The starting design is a 74-residue helical minibinder modelled against a YdhG-like domain-containing protein.

Target sequence: MPLRPAEGAPEKLIPVFQELKKLLVPFAAGLKVTDEPRHYALTGPSTPASRGKEVWFGGAVVAKRYVSFHLMPVYAFPDLLRNVSPALKQRMQGKSCFNFTRIDPELISELKRLVKSGYARFKKEGLISS

Starting design: MLEDFESFKKRLKRAWDSSKNSKELKKKLDPILKEISKYLGPDEVEKALSFRSNPSNLFFFLLDQIDTEIDDYQ

The binder's third and fourth helices supply most of the interface. Its Phe51, Phe60 and Phe61 cover a largely aromatic target surface around His39, Trp56 and His70, while its Asp64, Asp67 and Asp71 face the target's Tyr75 and the loop around Lys95. The end of the first helix meets another target loop, at Arg51 and Lys53. All structures and effects described here are predictions from models, and none has been measured in an experiment.

The first round tests Leu63Ile in the fourth helix, where leucine rests against the target's Tyr75. After this substitution, the binder is predicted to bind as before. Isoleucine reaches the same ring, suggesting that either branching pattern provides enough nonpolar surface. The starting design remains the best design so far.

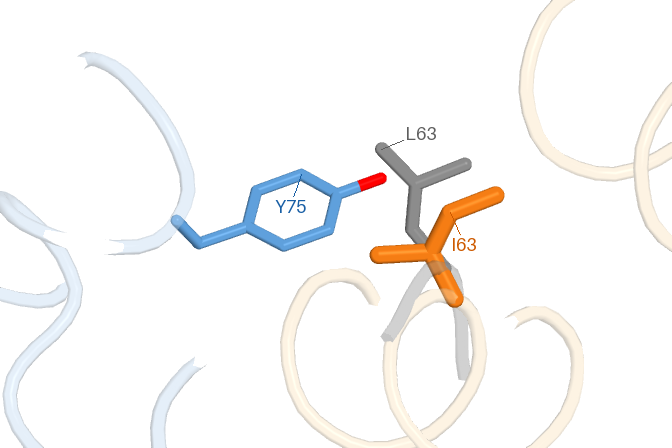
Leu63Ile beside the target's Tyr75, with the old side chain in gray, the new one in orange and target residues in blue. Here and below, any dashes link polar atoms that lie close in one sampled model; the discussion ignores those that don't recur across predictions.

Round 2 tests Asp67Met. This fourth-helix aspartate hydrogen-bonds to the target's Tyr75 and lies against both that residue and Lys95. One would expect the variant to bind more weakly than the best design so far. The model cannot place it reliably, so its contacts are unknown. Losing a short, acidic hydrogen-bond acceptor beside a tyrosine and a lysine is a plausible cause, and Asp67 stays.

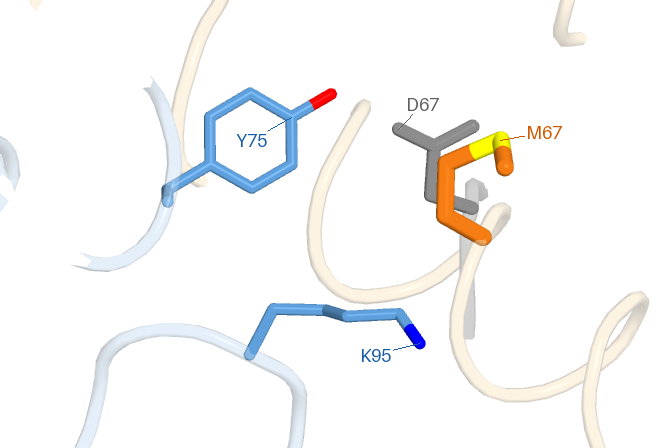
Asp67Met with the target's Tyr75 and Lys95.

Round 3 combines Lys20Glu + Glu44Phe. Lys20, in a binder loop, only grazes the target's Arg51 and Gly52, while Glu44 in the third helix hydrogen-bonds to the target's Gln93. The predicted affinity shows no real departure from the best design so far. Glu20 remains peripheral despite the nearby positive charge, and Phe44 finds no lasting partner. The bond to Gln93 seems dispensable, perhaps offset by a new salt bridge from the binder's Asp43 to the target's Lys64. Neither substitution is kept.

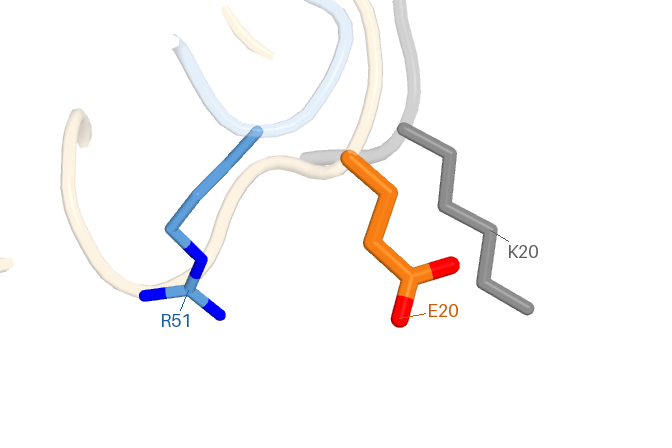
Lys20Glu near the target's Arg51.

Round 4 pairs Phe51Leu + Asp64Gln. Phe51, in the third helix, sits against the target's His39, Trp56 and Val61. Asp64, in the fourth, touches the target's Tyr75, Gly94 and Lys95 and hydrogen-bonds to Ser96 and the backbone of Lys95 and Ser96. In short, the prediction is worse binding. No dependable bound arrangement emerges, and the loss cannot be divided between removing an aromatic ring and lengthening and neutralizing an acid. Both are dropped.

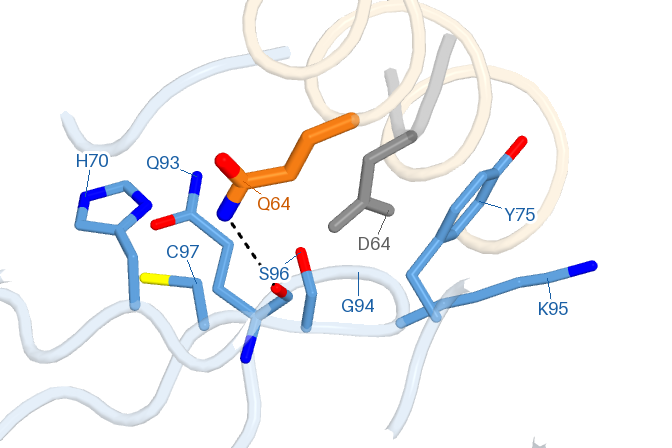
Asp64Gln among the target's His70, Tyr75 and residues Gln93 to Cys97.

Round 5 tests Lys20Tyr, replacing the loop lysine that skims the target's Arg51 and Gly52. In the model, this appears inconsequential for binding. Tyrosine makes the same marginal contact as lysine and glutamate, so the position is probably too peripheral for its chemistry to matter much. Lys20 remains.

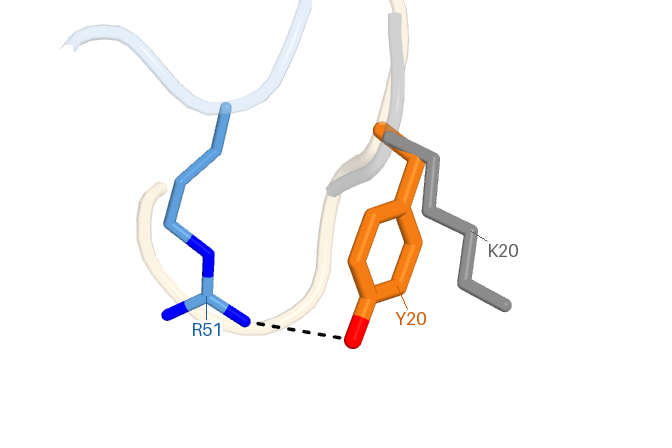
Lys20Tyr near the target's Arg51.

Round 6 combines Phe51Met + Asp67Met, replacing the ring that meets the target's His39, Trp56 and Val61 and the acid beside its Tyr75 and Lys95. After these substitutions, the binder is predicted to bind more loosely. Its placement is too uncertain to assign contacts. Asp67Met is already unfavorable alone, so the result says little about methionine at position 51, and the pair is discarded.

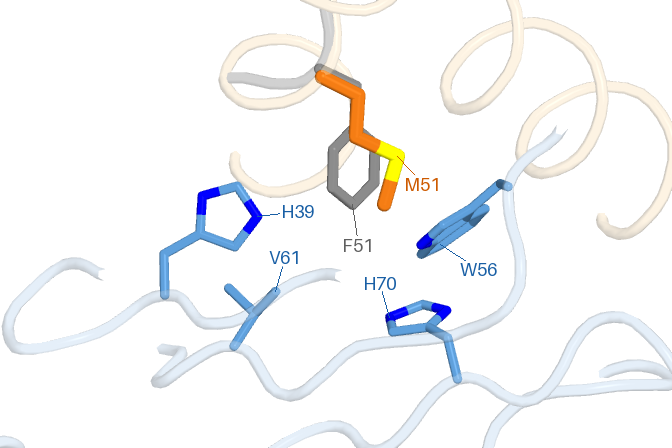
Phe51Met with the target's His39, Trp56, Val61 and His70.

Round 7 tests Asp17Leu + Glu44Arg. Asp17, in the first helix, forms a salt bridge with the target's Arg51 and also hydrogen-bonds to it through its backbone, while Glu44 bonds to the target's Gln93. One would expect this variant to bind about as tightly as the best design so far. Leu17 keeps the backbone bond and leans against Arg51. Arg44 hardly reaches Gln93, which bonds to the binder's Lys47 instead. These replacement contacts may compensate for the lost ones. Neither substitution is carried forward.

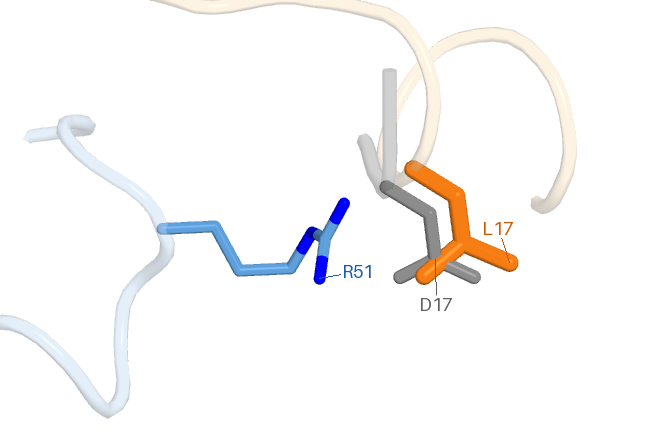
Asp17Leu beside the target's Arg51.

Round 8 tests Asp71Glu near the end of the fourth helix, where aspartate forms a salt bridge with the target's Lys95. Computed affinity is essentially level with the best design so far. Glutamate preserves the bridge and also lies along the lysine, whose flexibility probably accommodates either length of acid. Asp71 is retained.

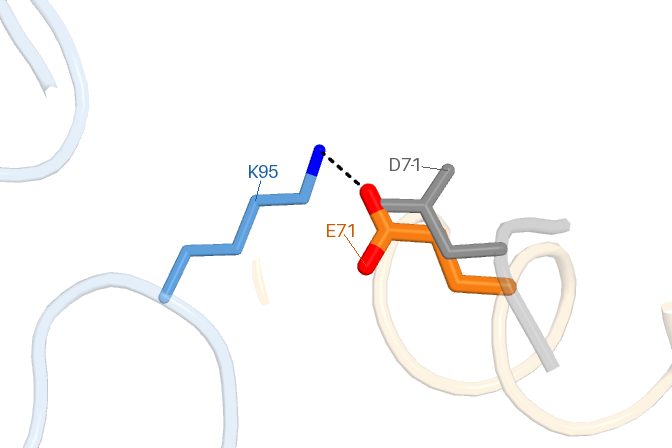
Asp71Glu beside the target's Lys95.

Round 9 tests Ser50Ile in the third helix, where serine has no persistent contact with the target. Put briefly, better binding is predicted. Isoleucine reaches the target's His39, plausibly extending the nonpolar patch formed by the binder's neighboring Phe51. The binder's Asp43 also gains contacts with the target's Ala63 and Lys64, although its Phe60 loses touch with the target's Val55. This variant becomes the best design so far.

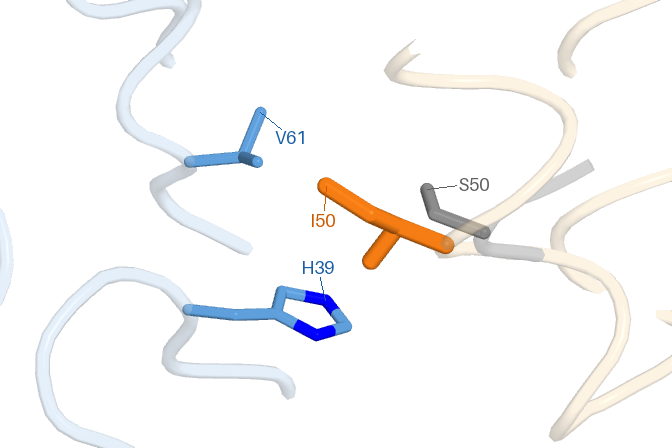
Ser50Ile with the target's His39 and Val61.

Round 10 tests Phe51Ala on the Ile50 design, in which the phenylalanine touches the target's His39, Trp56 and His70. The substitution appears detrimental to predicted binding. Alanine maintains no contact with the target, and the binder's Lys47 shifts from the target's Val61 and His70 toward Tyr66 and Gln93. A methyl group presumably leaves the space among the rings unfilled, and Phe51 stays.

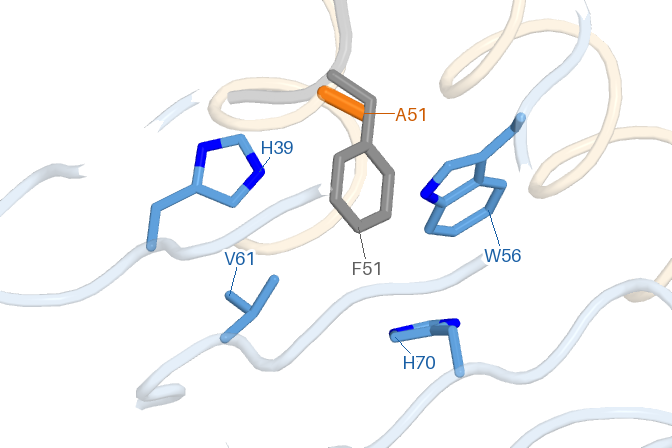
Phe51Ala with the target's His39, Trp56, Val61 and His70.

Round 11 tests Phe61Ile in the fourth helix, where the ring lies against the target's His70. After this substitution, the binder is expected to bind more loosely. Isoleucine still touches His70 and also reaches the target's Trp56, while the binder's Asp43 loses its hold on the target's Ala63, Lys64 and Tyr66. A flat ring may suit this aromatic surface better than a branched chain, though the local contacts alone do not explain the decline. Phe61 is kept.

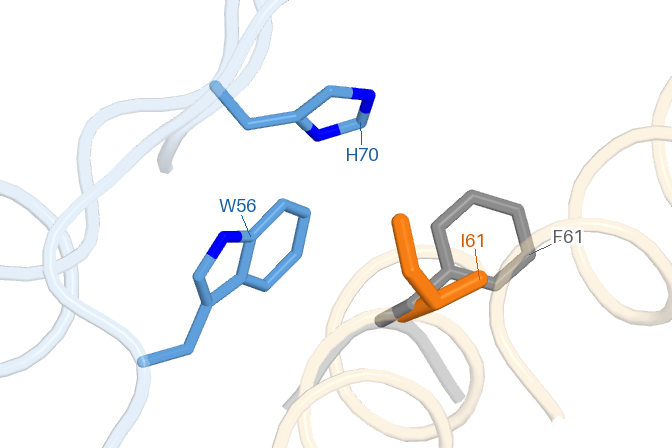
Phe61Ile with the target's Trp56 and His70.

Round 12 tests Trp16Tyr in the first helix. Tryptophan rests against the target's Lys53 and hydrogen-bonds to it through its backbone. One would expect the variant to bind far more tightly than the best design so far. Tyrosine preserves both interactions and adds a hydrogen bond to the backbone of the target's Glu54, while the backbone of the binder's Asp17 gains a bond to Lys53. A smaller ring tipped with a hydroxyl probably fits this loop more closely. Tyr16 joins Ile50 in the best design so far.

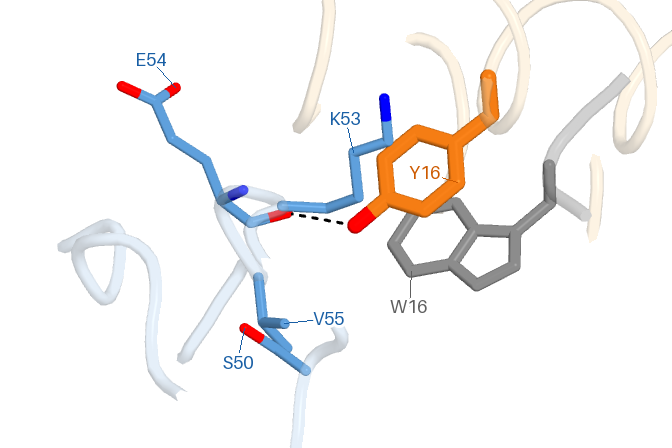
Trp16Tyr with the target's Ser50, Lys53, Glu54 and Val55.

Round 13 tests Asp64His. The aspartate now touches the target's Tyr75 and Lys95 and hydrogen-bonds to Ser96 and the backbone of Lys95 and Ser96. Predicted affinity declines from the best design so far. Histidine keeps those bonds and presses additionally against the target's Gly94 and Ser96, so lost contacts at this position are not the explanation. Its ring may crowd the loop, and the substitution is dropped.

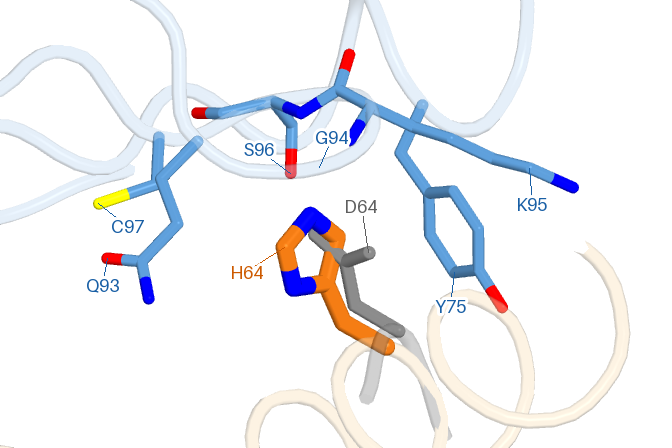
Asp64His among the target's Tyr75 and residues Gln93 to Cys97.

Round 14 combines Ser37Ala + Asp64Val. Ser37, in the second helix, has no stable target contact, whereas Asp64 is bonded to the target's Lys95 and Ser96. In sum, little or no change in binding is predicted. Ala37 likewise stays clear of the target. Val64 gives up the hydrogen bonds and settles against the target's Met72 and Tyr75, suggesting that compact nonpolar contact can stand in for polar bonding here. The pair is not adopted.

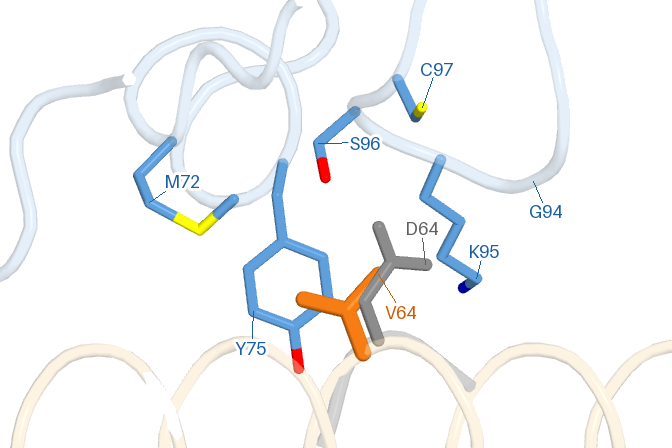
Asp64Val with the target's Met72, Tyr75 and residues Gly94 to Cys97.

Round 15 tests Asp64Tyr, again replacing the acid between the target's Tyr75 and its Lys95 loop. The substitution appears strongly detrimental to modelled binding. Tyrosine spreads across the target's Tyr75 and Gly94 to Cys97 and hydrogen-bonds to the loop backbone, but the binder's Leu63 and Asp67 lose contact with Tyr75 and Lys95, respectively. Together with the histidine result, this suggests that a bulky ring displaces its neighbors, however extensive its own contacts. Asp64 stays.

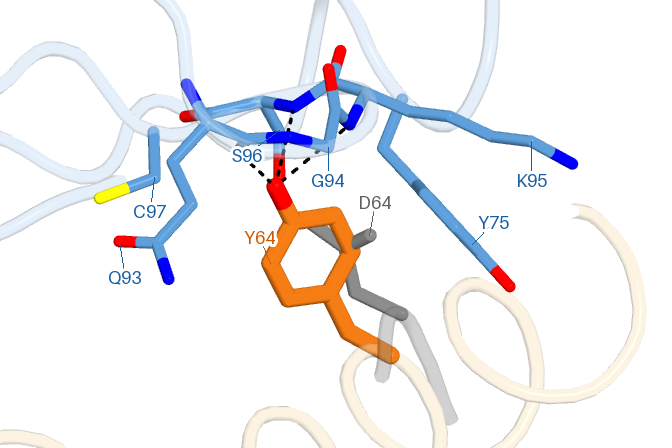
Asp64Tyr among the target's Tyr75 and residues Gln93 to Cys97.

Round 16 tests Glu44Met, where glutamate currently hydrogen-bonds to the target's Tyr66 and Gln93. After this substitution, the binder is expected to bind much as before. Methionine lies against Gln93 without those bonds, and the binder's Asp43 loses contacts along the target's Ala63 to Arg65. As with phenylalanine and arginine, the position seems tolerant, and Glu44 is left in place.

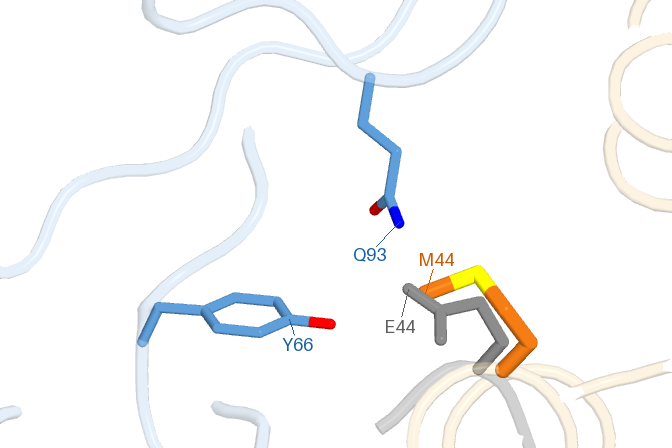
Glu44Met with the target's Tyr66 and Gln93.

Round 17 tests Phe51Tyr, adding a hydroxyl to the ring that meets the target's His39, Trp56 and Val61. One would expect weaker binding than for the best design so far. Tyrosine keeps those contacts and hydrogen-bonds to the target's His70. The binder's Asp43 loses contacts, but the same losses carry no evident penalty in round 16. The cost of burying a hydroxyl may outweigh its new bond, and Phe51 is retained.

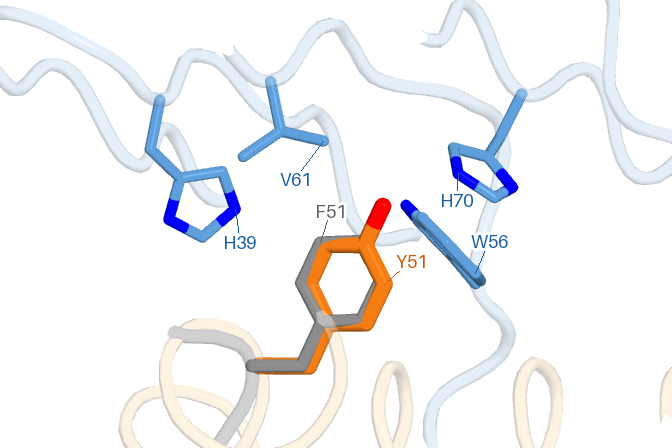
Phe51Tyr with the target's His39, Trp56, Val61 and His70.

Round 18 pairs Ser53Val + Asp64Val. Ser53, in the third helix, just brushes the target's Glu36, and Asp64 bonds to the target's Lys95 and Ser96. Predicted affinity improves over the best design so far. Val64 again rests against the target's Met72 and Tyr75, while Val53 lightly approaches its Thr34, Glu36 and His39. The neutral result for Val64 alongside Ala37 hints that Val53 contributes, but it is never tested alone and its slight contacts do not explain the gain. Both substitutions are kept.

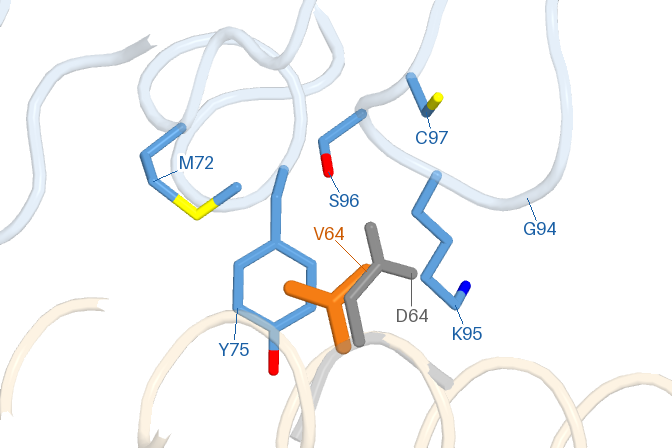
Asp64Val with the target's Met72, Tyr75 and residues Gly94 to Cys97.

The best design overall carries Trp16Tyr + Ser50Ile + Ser53Val + Asp64Val. It is predicted to bind far better than the starting design, and its interface is modelled with confidence.

Final design: MLEDFESFKKRLKRAYDSSKNSKELKKKLDPILKEISKYLGPDEVEKALIFRVNPSNLFFFLLVQIDTEIDDYQ

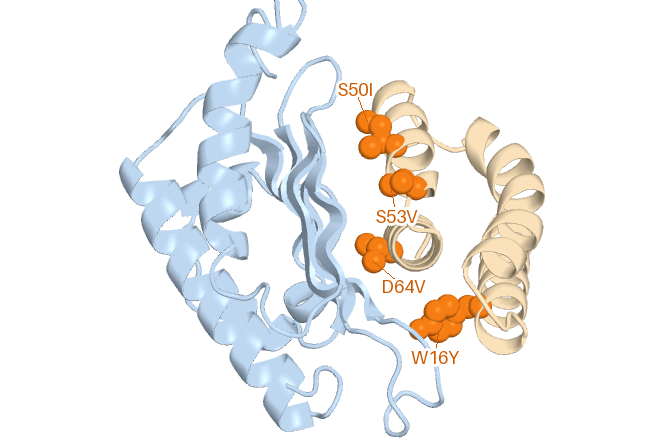
The final complex, with the target in pale blue, the binder in pale orange and side chains that differ from the start as orange spheres.

The predictions favor a binder that covers the target's His39, Trp56, Val61 and His70 with nonpolar side chains: phenylalanine at binder positions 51 and 61, flanked by isoleucine at 50. Phe60 also lies on this surface, though it is never varied. At position 16 they favor tyrosine, which can both rest against the target's Lys53 and bond to the backbone of Glu54. Around the target's Tyr75 and Lys95, they favor a compact residue at binder position 64, either aspartate or valine, with the valine doing best when paired with Val53. Aspartate is preferred at 67, while leucine or isoleucine serves at 63 and either acid at 71. Binder positions 17, 20 and 44 appear tolerant of the substitutions tried.

The models disfavor alanine or tyrosine at binder position 51, isoleucine at 61, methionine at 67 and rings at 64. Extra contacts or hydrogen bonds do not by themselves improve predicted binding to this target; the size and polarity of each side chain also have to suit its site.